The target was a DNA-binding transcriptional regulator of the AcrR family from Actinomycetes, with the sequence: MPHDTRTVLLASATALLDGGGVEAVTLREVGRLSGVSHMAPYKHFQDKESLLAVIATREMERLADMVGHAAGTPHDPGGTLRSVLHAYVSWALEHPVRFRLIYGGPWTCPRPELERAAERTAGVMADVVRLCQSSGEMPDRDPERCTCLLLAAVHGAVQLELAGHLTSGTDPDAVVDDLLDLLRSTR

The starting binder, a 65-residue minibinder, had the sequence: MSRESRRERRLRRNEQAAEIQRLFDAEFVARVAELEEAGLATDETIDRAADILDAGEAARLRLVP

This is the structural model for those sequences.
């Protein structure tokens, strides 16, 4: 069955998250919203933080998959990198609360599964950066540091957009495009 | 101001919020177990118990800055 109890509970929790942020997500409210049973969330999740960590991990894995699909077959590494970063921006703007959860959640302890999912996403991006470097479209520097720079730019542009602080005529895709143009242009 | 750094203060607030939530969850589970032992557990009585606990939690949160 494609909709087992855990999947239904996670879908309900994600809807609560999107609608009301971290504070709206409680095990009691997930049970109520899911229509399964009041006690089902307590059987499947140790606490609210554990539930949120599963959501964050799943969303980061989906981002890794989306980035991987956008990377596709690397015929045009520069165009591919642009597409990957635009996909990231689009996801973050479409799911701003999920984006904030991944990078600023209410974690009290390390979340190894989330960390591994984030490393996978960064790894896919670094692979595309390496291809860009081989084609002369990115500086010959540490590809992990180049990836960090690009991620920092995505995060900054998205946060500025969500706060309404980007100037008129600018959006996060334009910020990304300008950065890539600057990095590619030694002239 | 605080003797703690900004980062440490944020982590401690996270821990406090998490502990409050765990305590309310444990109380709810205990309340449902009491209803079950008494033969009074229904969707309605469980919902009412949840509503009472939610209202108490909300009232306390409004009083804490």
């Amino acid at each position: 069955m494609p909709h087992d109890t855990r999947t239904v509970l996670l879908a309900s929790a994600t809807a609560l998250l999107d609608g009301g942020g971290v504070e709206a997500v409680t095990l009691r409210e997930v049970g109520r919203l899911s229509g399964v049973s009041h006690m089902a969330p307590y059987k499947h999740f140790q606490d609210k933080e554990s539930l949120l960590a599963v959501i964050a991990t799943r969303e980061m894995e989906r981002l890794a998959d989306m980035v991987g699909h956008a990377a596709g077959t690397p015929h045009d590494p520069g165009g591919t990198l642009r597409s990957v970063l635009h996909a990231y921006v689009s996801w973050a703007l479409e799911h701003p609360v999920r984006f904030r959860l991944i990078y600023g959640g209410p974690w009290t302890c390390p979340r190894p599964e989330l960390e591994r999912a984030a490393e996978r996403t960064a790894g896919v991006m670094a692979d595309v950066v390496r291809l860009c470097q081989s084609s002369g479209e990115m500086p010959d520097r540490d590809p992990e540091r180049c990836t960090c720079l690009l991620l920092a730019a995505v995060h900054g542009a998205v946060q500025l957009e969500l706060a309404g602080h980007l100037t008129s005529g600018t959006d996060p895709d334009a910020v990304v495009d300008d950065l890539l143009d600057l990095l590619r242009s030694t002239r | 101001m605080s003797r703690e750094s900004r980062r440490e203060r944020r982590l401690r607030r996270n821990e406090q919020a998490a502990e409050i939530q765990r305590l309310f969850d444990a109380e709810f589970v205990a309340r449902v177990a009491e209803l079950e032992e008494a033969g009074l557990a229904t969707d309605e009585t469980i919902d009412r118990a949840a509503d009472i606990l939610d209202a108490g939690e909300a009232a306390r949160l409004r009083l804490v800055p």

The site comprised helical target residues, including R28, E29, R32, M39, Y42 and K48, and loop residues, including H38 and G105 to T108. All structures and changes in binding reported here were computed, not measured. Substitutions refer to the binder, and each mutant was made from and compared with the parent sequence, the best design up to that point.

## Mutant 1: E15D, E57I

Predicted binding strength for the E15D/E57I mutant was about level with the parent sequence. Binder E15, in helix 1, had packed against target T108, and binder E57, in helix 2, had formed a salt bridge with target R28. Isoleucine cannot form that bridge, but the mutant could not be placed reliably, leaving the lack of a penalty unexplained.

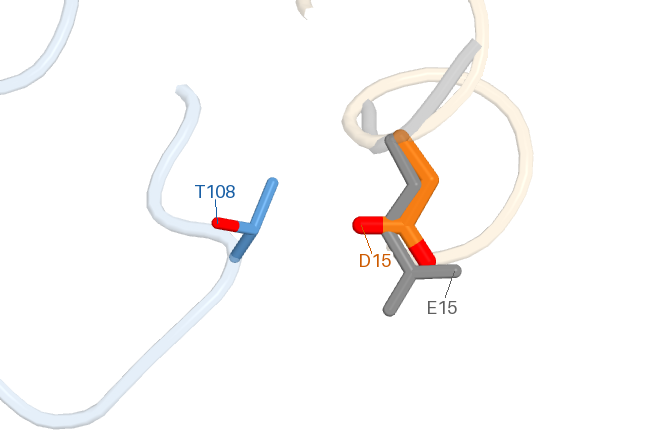
E15D beside target T108, with the old side chain gray, the new one orange and target residues blue. The close-ups each come from a single predicted structure, whose polar contacts are dashed; some don't hold up in repeat predictions, and the text doesn't count them.

## Mutant 2: V29F, D54E

With V29F and D54E, predicted binding weakened. Binder V29 (helix 1) had rested against target M39 and Y42, while binder D54 (helix 2) had paired with target R28 and R32. Both replacements were larger and may have fitted poorly, although no dependable pose emerged.

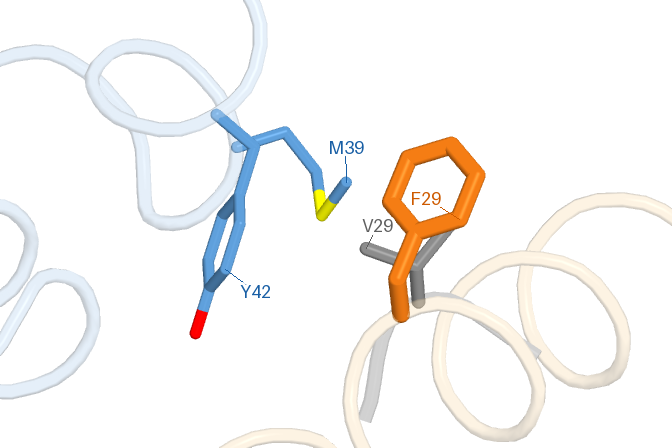
V29F with target M39 and Y42.

## Mutant 3: F24R, F28R

In the model, F24R and F28R left the binder worse at binding the target. In helix 1, binder F24 had grazed target R28, and binder F28 had packed against target R28 and Y42. The new contacts were uncertain, but exchanging aromatic rings for positive charges near a target arginine plausibly introduced repulsion.

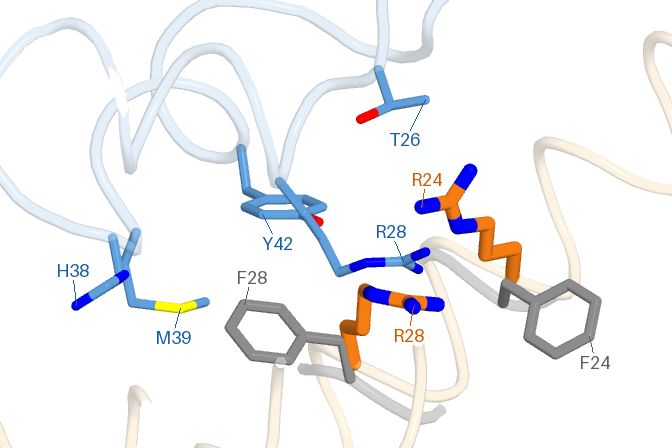
F24R and F28R laid onto the parent pose, with target R28, M39 and Y42.

## Mutant 4: V29F, E57W

Computed binding strength for the V29F/E57W mutant was lower than for the parent sequence. Large rings replaced the valine beside target M39 and Y42 and the glutamate paired with target R28. No reliable pose was obtained, but the recurrence of V29F suggested crowding at binder position 29.

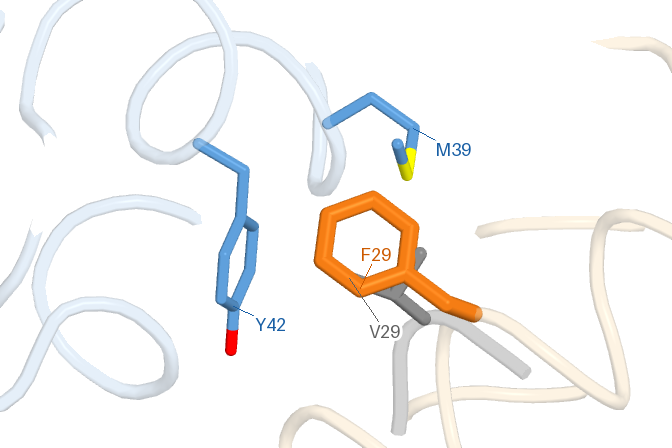
V29F beside target M39 and Y42.

## Mutant 5: F28S, D47L

With F28S and D47L, modelled binding weakened. Serine removed the ring that had lain against target R28 and Y42, and leucine could not reproduce the hydrogen bond from binder D47 (helix 2) to target H38. Either loss could have mattered, and the mutant's placement was uncertain.

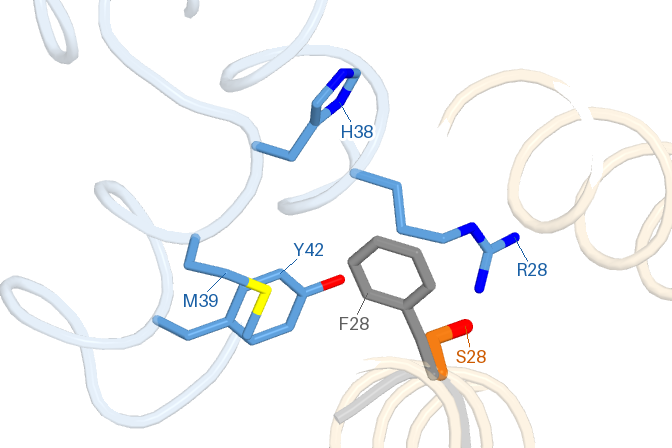
F28S laid onto the parent pose, with target R28, H38, M39 and Y42.

## Mutant 6: D25G, D43I

D25G and D43I appeared to make the modelled binder worse at binding. Binder D25 (helix 1) had packed against and hydrogen-bonded to target Y42, whereas binder D43 (helix 2) had only brushed target H38. The new pose was unresolved, but loss of the D25 side chain seemed the likelier cause.

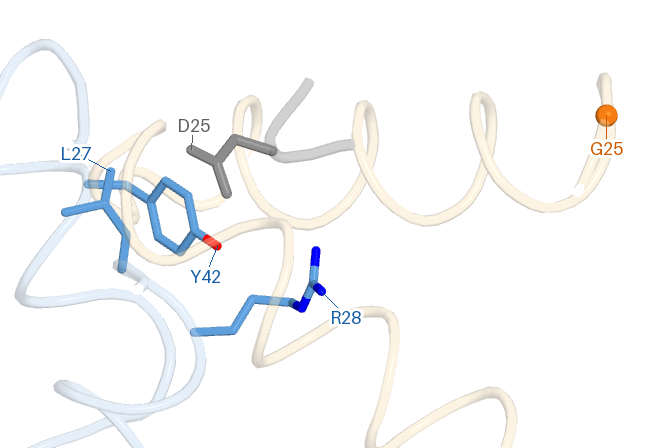
D25G laid onto the parent pose, with target L27, R28 and Y42.

## Mutant 7: N14V, V29F

Predicted binding strength for the N14V/V29F mutant fell below that of the parent sequence. Binder N14 (helix 1) had packed against target P106, and no trustworthy contacts emerged for either new residue. V29F had now fared poorly with three different partners, consistent with limited room beside target M39 and Y42.

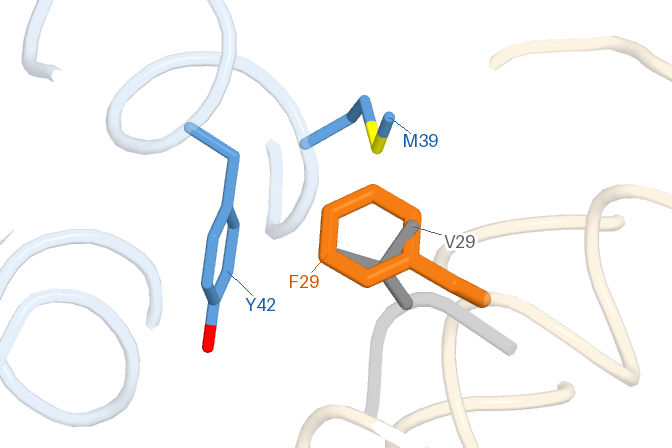
V29F next to target M39 and Y42.

## Mutant 8: D25W, D54Q

With D25W and D54Q, computed binding weakened, and no convincing pose was found. Tryptophan replaced the carboxylate bonded to target Y42, and glutamine removed the charge paired with target R28 and R32. As glycine at binder position 25 had also accompanied a decline, missing aspartate chemistry offered a simpler explanation than size.

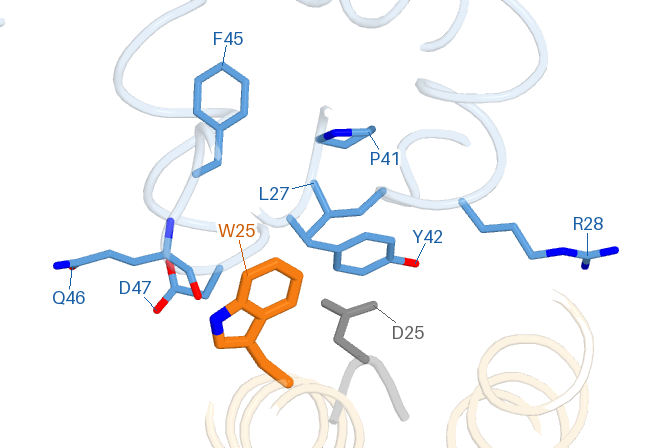
D25W among target residues including L27, R28 and Y42.

## Mutant 9: E15D, L53R

In the model, E15D and L53R left the binder less able to bind. Binder E15 had contacted target T108, and binder L53 (helix 2) had lightly touched target R28. The pose was uncertain, but E15D had been tolerated in mutant 1, so repulsion between the new arginine and target R28 was a reasonable inference.

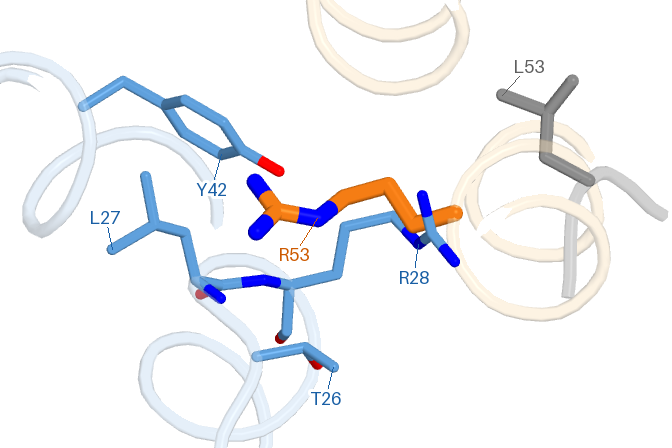
L53R laid onto the parent pose, with target T26, L27, R28 and Y42.

## Mutant 10: N14S, E15I

Predicted binding strength for the N14S/E15I mutant was far higher than for the parent sequence. Binder S14 only skimmed target P106, where asparagine had packed, and lightly touched T108. Binder I15 packed against target T108, as glutamate had. A nonpolar side chain may have suited the threonine methyl group better than a carboxylate, although neither substitution was tested alone. This mutant became the parent sequence.

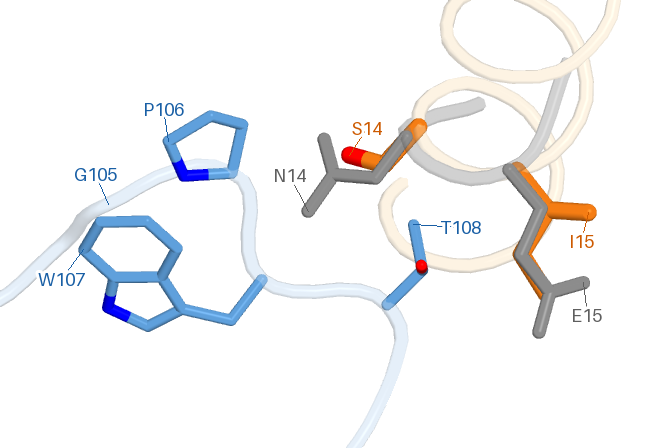
N14S and E15I with target G105, P106, W107 and T108.

## Mutant 11: L11R, V32T

With L11R and V32T, predicted binding weakened sharply, and the binder could no longer be placed with confidence. In helix 1, binder L11 had grazed target W107, and binder V32 had packed against target M39. Both substitutions put polar groups where nonpolar ones had met hydrophobic target residues, which may explain the decline.

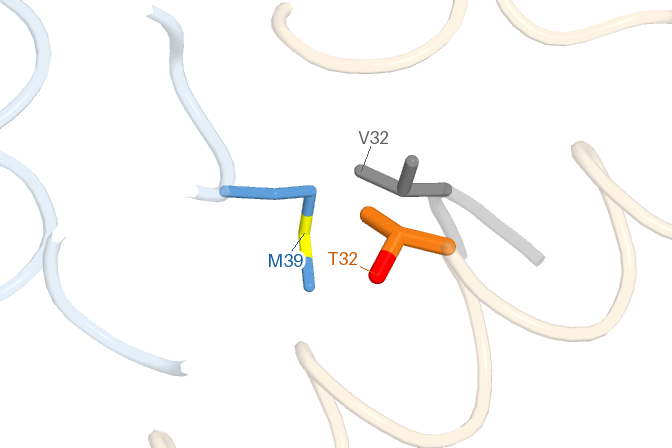
V32T with target M39.

## Mutant 12: S14N, F24Q

S14N and F24Q appeared to leave the modelled binder better at binding. The restored binder N14 packed against target P106 and hydrogen-bonded to the backbone of W107, while binder L11 gained packing against target T108. Binder Q24 kept the backbone hydrogen bond that F24 had made with target R28. The asparagine's better reach into the loop was a plausible source of the gain, and this mutant became the parent sequence.

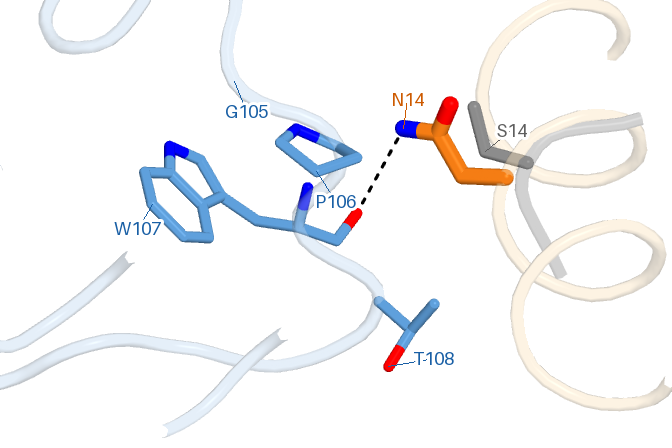
S14N with the target loop from G105 to T108.

## Mutant 13: Q24F, A55E

Computed binding strength for the Q24F/A55E mutant exceeded that of the parent sequence. Binder position 24 retained its backbone hydrogen bond with target R28, and position 55 (helix 2) made no lasting target contact before or after, so local contacts did not explain the gain. Elsewhere, binder D25 acquired a salt bridge with target R28, and binder D47 gained packing and a backbone hydrogen bond with target R32. Binder F28 lost its packing on target M39, and binder D54 its bridge to target R32. Added negative charge may have favored this arginine-bearing surface. Both substitutions were carried forward.

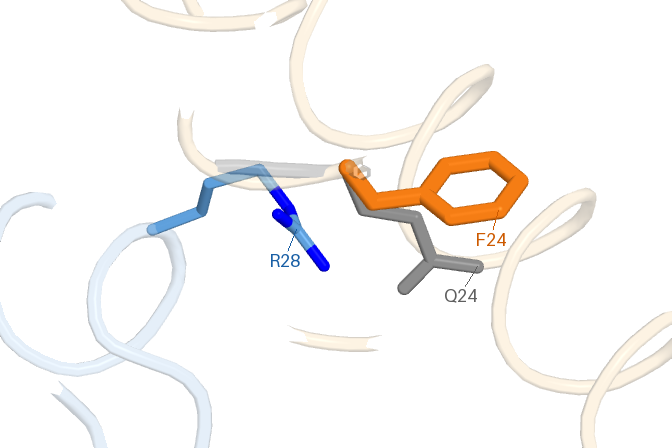
Q24F with target R28.

## Mutant 14: L11I, A50G

With L11I and A50G, predicted binding weakened. Binder I11 did not sustain the leucine's contact with target T108, and binder G50 (helix 2) exchanged the alanine's packing on target R28 for a backbone hydrogen bond. Neighboring contacts shifted: binder F24 and F28 gained packing on target R28 and M39, respectively, but binder D25 lost its bridge to target R28 and binder V29 its contact with target M39. The losses, perhaps compounded by glycine's low helix propensity, apparently outweighed the gains.

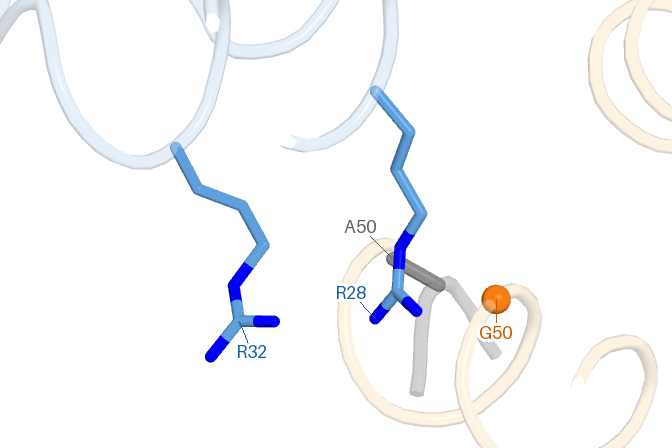
A50G with target R28 and R32.

## Mutant 15: Q21E, D43P

In the model, Q21E and D43P left the binder about as good at binding as before. Binder E21 (helix 1) kept the glutamine's packing against target K48 and added a salt bridge, whereas binder P43 scarcely reached target H38, against which the aspartate had packed. These effects may have cancelled, and the parent sequence was retained.

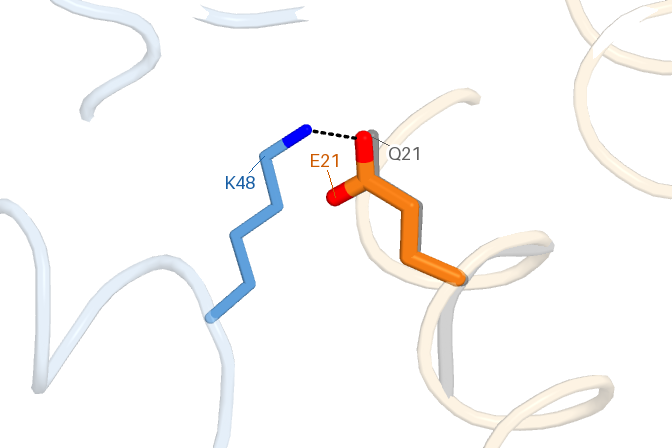
Q21E with target K48.

## Final design and requirements of the site

The best design was mutant 13, with the sequence: MSRESRRERRLRRNIQAAEIQRLFDAEFVARVAELEEAGLATDETIDRAADILDEGEAARLRLVP

It differed from the start only by E15I and A55E, had a confidently modelled interface and was predicted to bind far better.

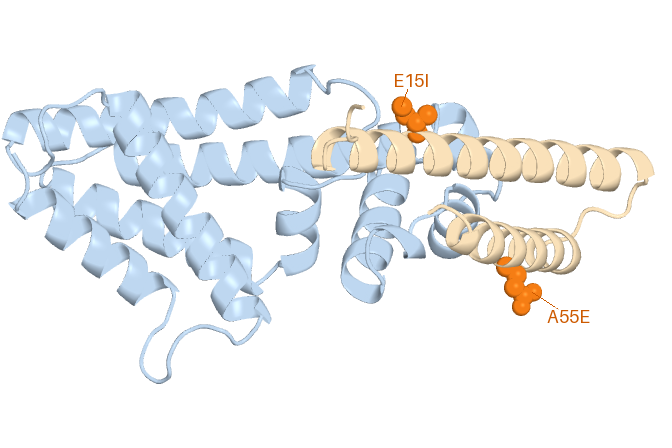
The final complex, with the target pale blue, the binder pale orange and side chains differing from the start as orange spheres.

At the target loop from P106 to T108, the predictions favored binder L11 and I15 for nonpolar packing and N14 for a hydrogen bond to the backbone. I15 was the only substitution shared by every improved design. Against target M39 and Y42, they favored aromatic F28, compact hydrophobic V29 and V32, and the hydrogen-bonding carboxylate of D25.

Around target R28 and R32, the predictions favored an acidic binder surface. In the final model, binder D25, D54 and E57 paired with R28, and binder D47 and D51 with R32, although E57 had been replaced once without an evident cost. Binder A50 and L53 packed against target R28, binder D43, I46 and D47 engaged target H38, and binder R22 paired with target D47.

Because substitutions were always tested in pairs, individual assignments remained inferences. With that caveat, the predictions favored avoiding positive charge near target R28, a bulky ring at binder position 29, polar replacements at 11 and 32, glycine at 50, and loss of binder D25 or F28.